User: The target is an invertase inhibitor from Solanales.

Target sequence: MRNLFPILMLITNLALNNDNNNNNNNYNLIHATCRETPYYSLCLTTLQSDPRSNEVEGDDAITTLGLIMVDAVKSKSIEIMEKIKELEKSNPEWRAPLSQCYVAYNAVLRADVTVAVEALKKGVPKFAEDGMDDVVVEAQTCEYSFNYYNKLDFPISNLSREIIELSKVAKSIIRMLL

Starting minibinder sequence: MVTAEEALEIIRSDPEFRELAEDFLESLRVIAEFRPELREELERQAAELYYRRYRQAREWRRYLRQ

Co-folded model of the target and the binder:
């Protein structure tokens, strides 16, 4: 029987080298992409937490990174709407400004994110950029309603900042496709 | 800049956007629960928001139809 050990070692080394090259390419792409955003660490954390970022290759890579970020905006909007409902239950005196916030974040979920995902998949990133700009406006509208109503601490200030930052990261990635 | 009344009439007149017009009307009903001195600015903000959303959604739908 011929010695097969050198062939097995070669096959193993080629597989390891291919994995290292893919990991380095994805690592470099994610970091280079996030350097173009206003929130580098948030961008890295968000992209690296999604398994799709491990499989980005070729012409669709930036679109996939954009979709990951828009999905993060979607998830944050759902979290915020759940928090609004919790606050309405425990703070009935805040019903008016919380209702305005619910309207705003329903628009994020039902329109801004929905259009952005479809526009990215159809290769029309300008509409996705518009959707992310609108998320920022919706978050600000909710905050203005509270500031005008109570002149007190905004109860979802941290969540509002987080979705605004995510939306700006998403916009920056989407603009790479323009 | 359109007023809340003007924006609502524009959106209501478009049959493709009846749900948006109903959402806008509900927002105006909520705003009426605020103290009177706060209503004018909140109505202006709602009008700007809903009219912009209408314009953008209409452009998107035109794109989808060709």
């Amino acid at each position: 029987m011929r010695n097969l050990f050198p062939i097995l070692m070669l096959i193993t080394n080629l597989a390891l080298n291919n994995d290292n090259n893919n990991n380095n390419n994805n690592y470099n792409l994610i970091h280079a992409t996030c350097r173009e955003t206003p929130y580098y660490s948030l961008c890295l954390t968000t992209l690296q937490s999604d398994p799709r970022s491990n499989e980005v290759e070729g012409d669709d890579a930036i679109t996939t990174l954009g979709l990951i970020m828009v999905d993060a905006v979607k998830s944050k909007s759902i979290e915020i709407m759940e928090k609004i409902k919790e606050l309405e239950k425990s703070n009935p005196e805040w019903r008016a400004p919380l209702s305005q916030c619910y309207v705003a974040y329903n628009a994020v979920l039902r329109a801004d994110v929905t259009v952005a995902v479809e526009a990215l998949k159809k290769g029309v990133p300008k509409f996705a950029e518009d959707g992310m700009d609108d998320v920022v406006v919706e978050a600000q509208t909710c905050e203005y309603s509270f500031n005008y109503y109570n002149k007190l601490d905004f109860p979802i200030s941290n969540l509002s900042r987080e979705i605004i930052e995510l939306s700006k990261v998403a916009k920056s990635i989407i603009r790479m496709l323009l | 800049m359109v007023t809340a009344e003007e924006a609502l009439e524009i959106i209501r007149s478009d049959p493709e956007f009846r749900e948006l017009a109903e959402d806008f009307l509900e927002s105006l009903r909520v705003i009426a629960e605020f103290r009177p001195e706060l209503r004018e600015e909140l109505e202006r903000q709602a009008a700007e928001l809903y009219y912009r959303r209408y314009r953008q959604a209409r452009e998107w739908r035109r794109y989808l139809r060709q």

All structures and all effects on binding here are computed rather than measured. Is the I31L design a stronger binder than this parent sequence?

Reply: No, it is predicted to be weaker. I31, in the binder's second helix, rests against target Q100. The leucine design cannot be placed reliably on the target, so its contacts offer no explanation.

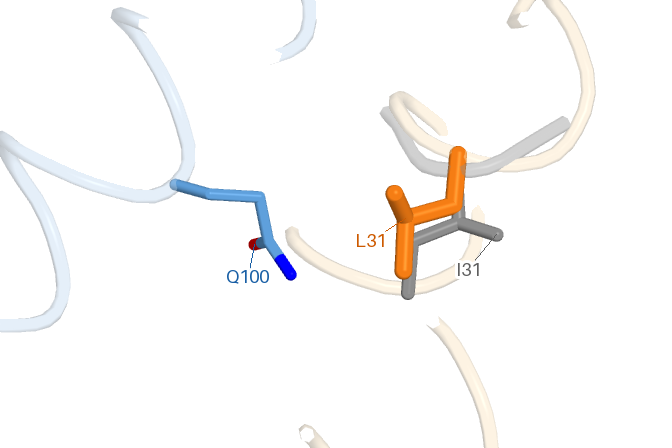
I31L beside target Q100, with the old side chain in gray, the new one in orange and the target residue in blue. In every panel, a dashed line is a polar contact in that particular model; the discussion ignores those that don't recur across predictions.

User: Would L64H make binding weaker or stronger?

Reply: Weaker, the prediction suggests. L64, in the binder's third helix, lies against target K122. Leucine may suit lysine's hydrocarbon stem better than the more polar histidine does, but the new pose is too uncertain to confirm that.

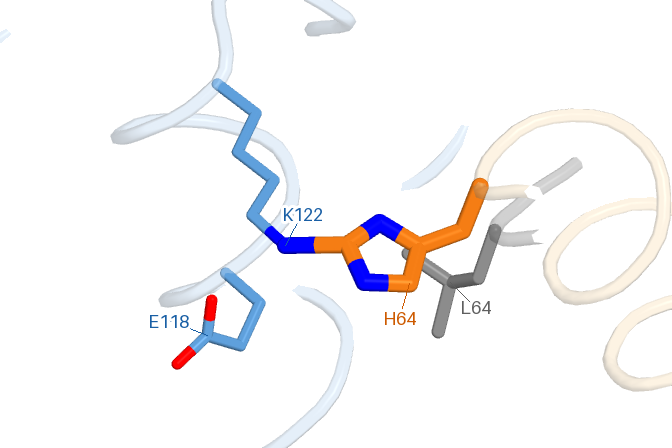
L64H with target E118 and K122.

User: Does R52F impair binding?

Reply: Yes, predicted binding is impaired. R52, in the binder's third helix, forms a salt bridge with target D134 and touches V137. No dependable pose emerges with phenylalanine, though losing the positive charge is a plausible cause.

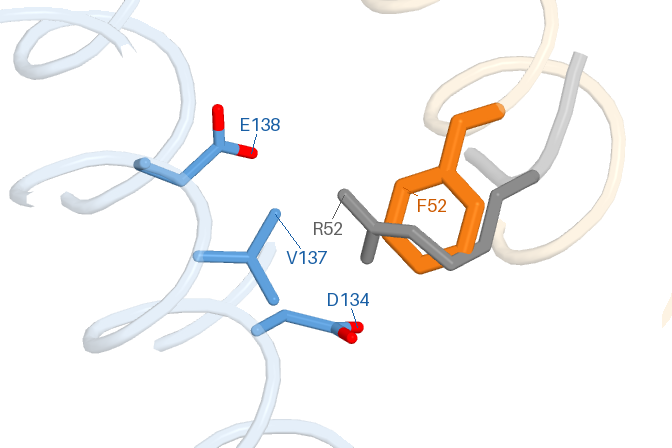
R52F with target D134, V137 and E138.

User: Does the R61A design bind more tightly or more loosely than the parent sequence?

Reply: More tightly, as modelled, so R61A is carried forward. Neither side chain at this third-helix position makes a lasting target contact. Binder I31 and R53 lose their packing against target Q100 and A107, respectively, which does not explain the gain.

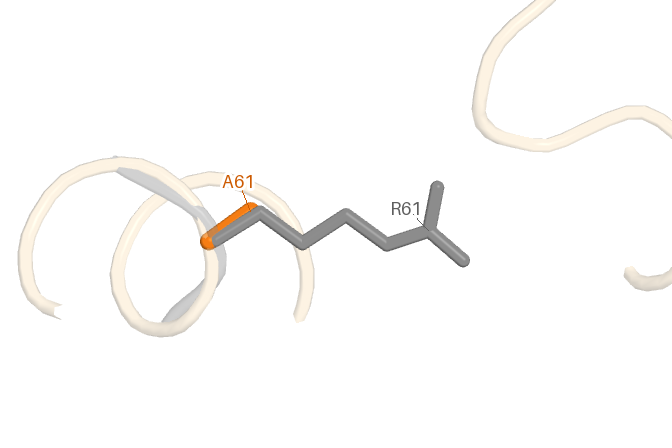
R61A, with no target residue near enough to draw.

User: Does adding S27R give a stronger binder?

Reply: Yes, it is predicted to be far stronger, and S27R joins the parent sequence. S27, in the binder's second helix, hydrogen-bonds to target Q100. Arginine lies along target V103 and A104 and reaches E138 for a salt bridge, so its long stem and charged tip probably both help.

Elsewhere, binder R53 gains a salt bridge to target D112 and packing against E138, and binder L49 meets target D134. Binder V30 and L42 lose touch with target A96 and Y148, respectively.

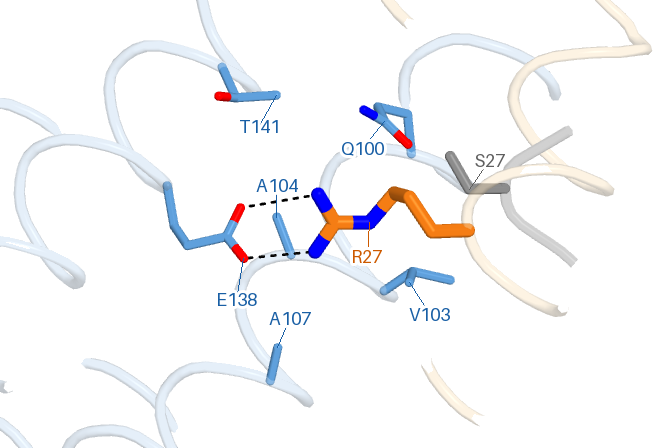
S27R with target Q100, V103, A104 and E138.

User: Would R53Y weaken or strengthen binding?

Reply: It is expected to weaken it greatly. R53, in the binder's third helix, forms salt bridges with target D112 and E138. Tyrosine trades these for packing against target A107 and A111, apparently a poor exchange in such acidic surroundings. Binder R27 also loses target A104, and binder L49 loses target D134 and V137.

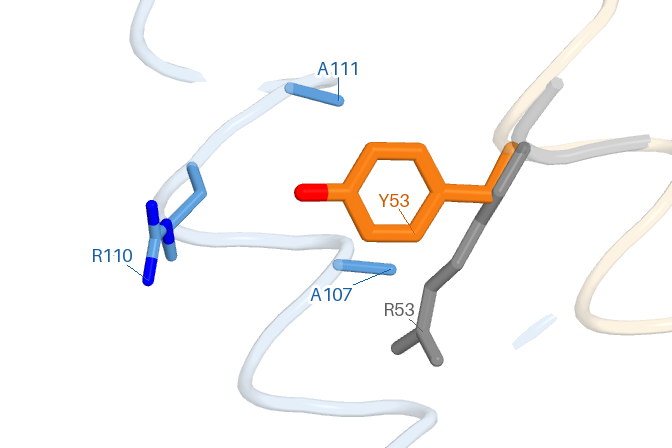
R53Y with target A107, R110 and A111, the old binder overlaid on the new pose.

User: Does V30Y impair binding?

Reply: Yes, severely, according to the prediction. V30, in the binder's second helix, sits against target S99 and Q100. Tyrosine keeps these and adds target V103, while binder L49 loses target D134. The ring may be too bulky here, but the contacts alone do not account for so large a drop.

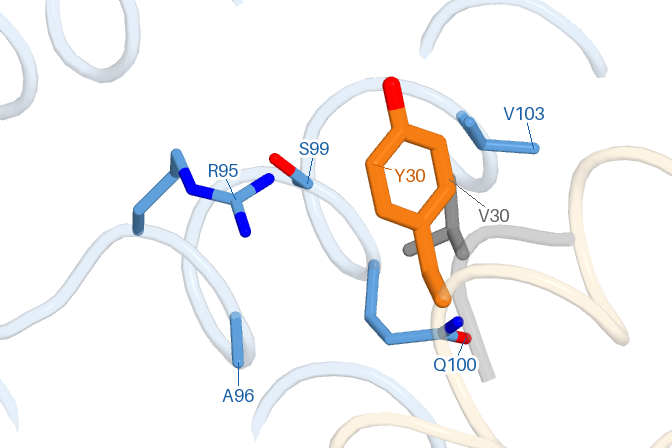
V30Y with target S99, Q100 and V103.

User: Is binding tighter or looser with L42P?

Reply: Looser, as computed. Binder L42 only grazes target S145, whereas proline rests against target Y149. The cost may lie in the binder's third helix itself, since proline lacks the backbone hydrogen needed for helical hydrogen bonding.

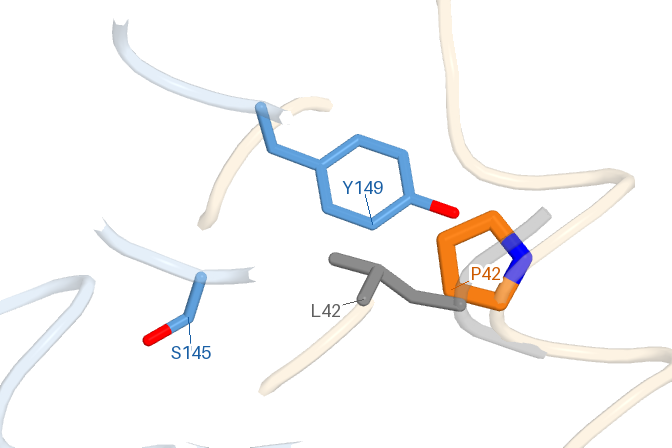
L42P with target S145 and Y149.

User: Is the Q56R design a stronger binder than the parent sequence?

Reply: Yes, it is predicted to be stronger, and Q56R is kept alongside S27R and R61A. Q56, in the binder's third helix, touches target D130. Arginine retains that contact and adds salt bridges to target D112 and D134, probably matching this acidic patch better than a neutral amide. Binder R53 also gains packing against target A107 and A111, and binder L38 against target Y144.

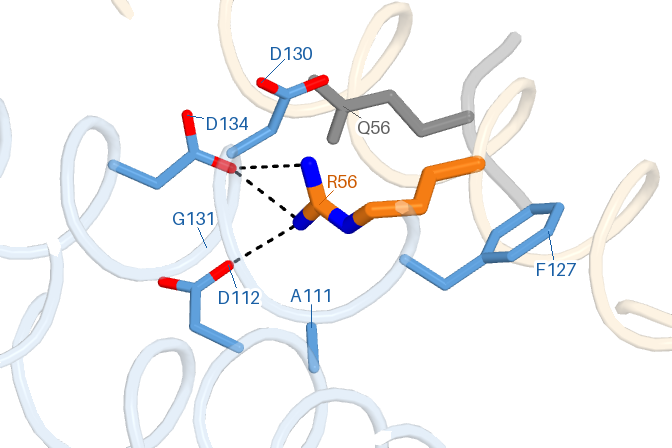
Q56R with target D112, D130 and D134.

User: Would the E33W design bind more weakly or more strongly?

Reply: Probably neither; predicted binding is roughly equal, so E33 stays. This residue in the binder's second helix forms a salt bridge with target R95. Tryptophan instead lies across target R95, A96 and S99, and that packing may offset the lost charge pair.

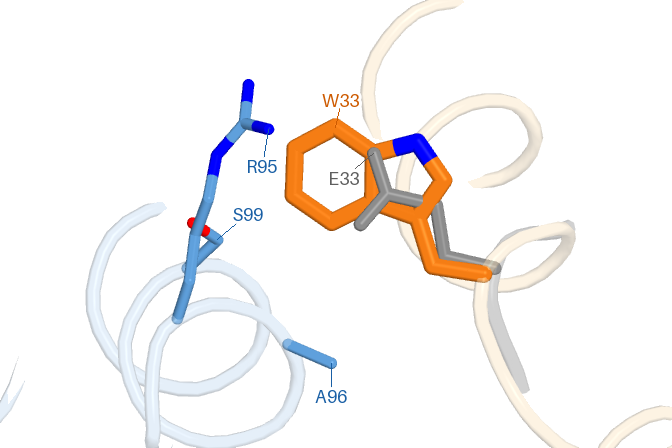
E33W with target R95, A96 and S99.

User: Does R52K impair binding?

Reply: Yes, modelled binding suffers. Binder R52 forms a salt bridge with target D134, which the shorter lysine only brushes. Binder R56 gains a hydrogen bond to the backbone of target D130 but loses its bridge to D112, while binder L38 and R53 lose target Y144 and A107, respectively. Together with R52F, this suggests that the position needs both charge and reach.

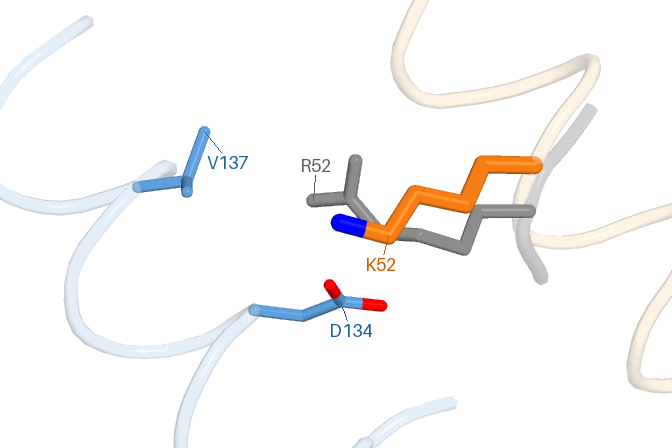
R52K with target D134 and V137.

User: Does E41F tighten or loosen binding?

Reply: Neither; the design is expected to bind about as well, and the change is not kept. Both side chains at this third-helix position lean on target Y144, while binder L42 loses its contact with that tyrosine. An aromatic ring seems to bring no net advantage.

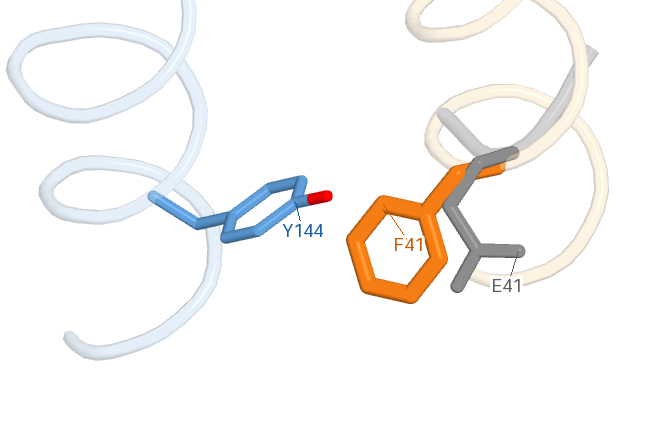
E41F with target Y144.

User: Is the F34K design a stronger binder?

Reply: No, it is predicted to be far weaker. F34, in the loop between the binder's second and third helices, nestles against target A96, P97, Q100 and S145. Lysine gives up that packing and puts a positive charge near target R95, which probably repels it. The binder shifts, its E19 loses a salt bridge to target R110, and its R27 parts from target A104 and E138.

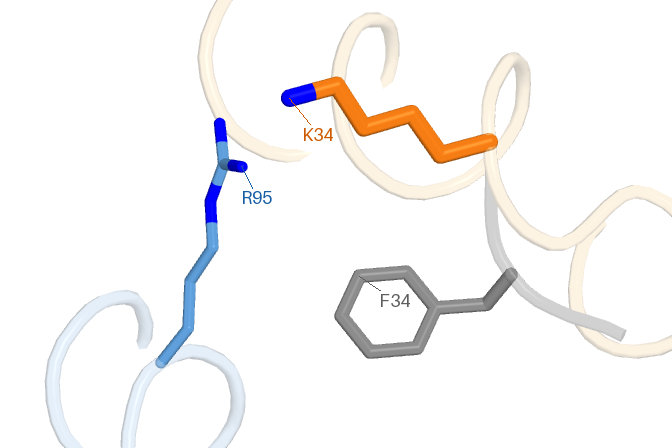
F34K with target R95, the old binder overlaid on the new pose.

User: Would binding be weaker or stronger with R35A?

Reply: Probably neither; it is computed to be about equal, and the parent sequence stands. R35, in the same binder loop, skims target Y148 and Y149, and alanine still skims Y149. Such marginal contact probably contributes little.

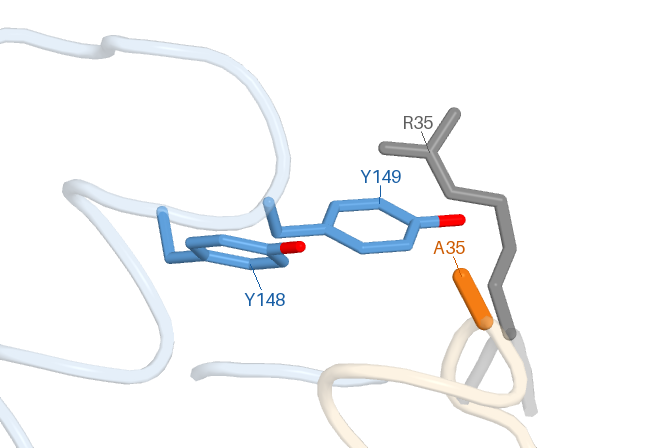
R35A with target Y148 and Y149.

User: Does R56A impair binding?

Reply: Yes, predicted binding falls. Alanine cannot form the salt bridges that binder R56 makes with target D112 and D134, and it scarcely reaches F127 and D130. Binder R53 also loses target A107 and A111, and binder W60 loses target V115, so the arginine may help seat its neighbours.

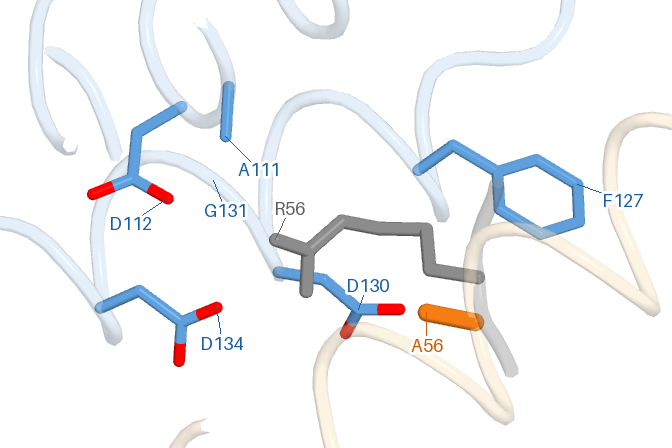
R56A with target D112, F127, D130 and D134.

User: Does the R56K design bind more tightly or more loosely than the parent sequence?

Reply: More loosely, as modelled. Lysine forms a salt bridge with target D130 in place of those with D112 and D134. Binder R53 loses target A107, and binder W60 loses a hydrogen bond to target E118. Since glutamine and alanine also trail arginine, its broad charged tip seems better able to span D112 and D134.

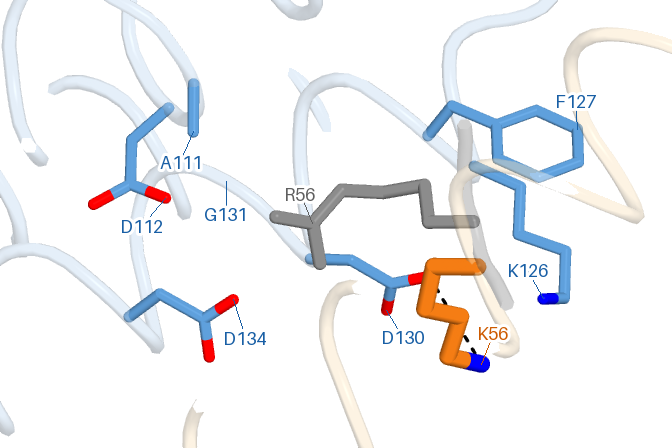
R56K with target D112, D130 and D134.

User: Does R53K give a stronger binder?

Reply: No, it is predicted to give a far weaker one. Lysine keeps the salt bridges that binder R53 makes with target D112, D134 and E138, but loses the packing against A107, A111 and E138. Target Y144 also exchanges contact with binder L38 for binder Q45. Tyrosine offers packing without charge and lysine charge without packing, so this site appears to need both.

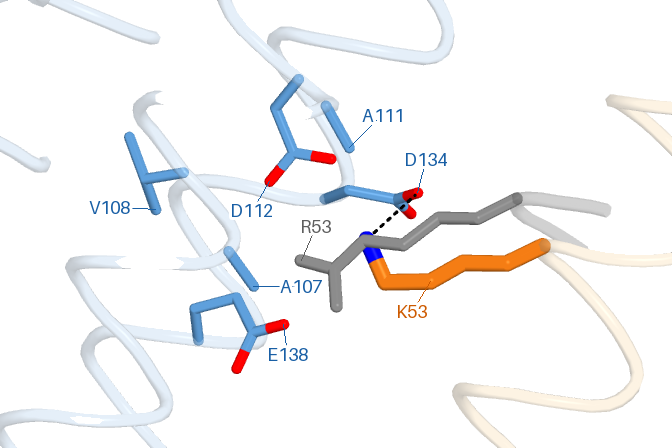
R53K with target A107, A111, D112, D134 and E138.

User: Which design is best overall?

Reply: The one carrying S27R, Q56R and R61A, which is predicted to bind far better than the starting sequence and has a confidently modelled interface.

Final sequence: MVTAEEALEIIRSDPEFRELAEDFLERLRVIAEFRPELREELERQAAELYYRRYRRAREWARYLRQ

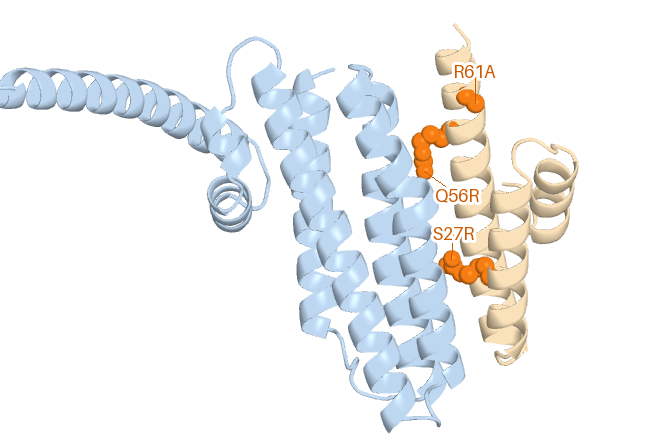
The final complex, with the target in pale blue, the binder in pale orange and the side chains of S27R, Q56R and R61A as orange spheres.

User: What does this target want from a binder?

Reply: The predictions favor arginine at binder positions 27, 52, 53 and 56, facing the target's acidic D112, D134 and E138. Charge alone seems insufficient, as lysine falls short at 52, 53 and 56. At 27 and 53, arginine also packs against small hydrophobic target residues.

Around that core, they favor phenylalanine at binder position 34, compact valine at 30 and, with less structural support, isoleucine at 31 and leucine at 64. Binder W60 covers a target patch including V115, A119 and F127, and binder E19 and D23 pair with target R110, though no design tests these positions. Binder positions 33, 35 and 41 tolerate the changes tried, and alanine is preferred to arginine at 61 for no evident reason.

The predictions argue against replacing the core arginines, or giving the binder a bulky ring at 30, a helix-breaking proline at 42 or a positive charge at 34 beside target R95.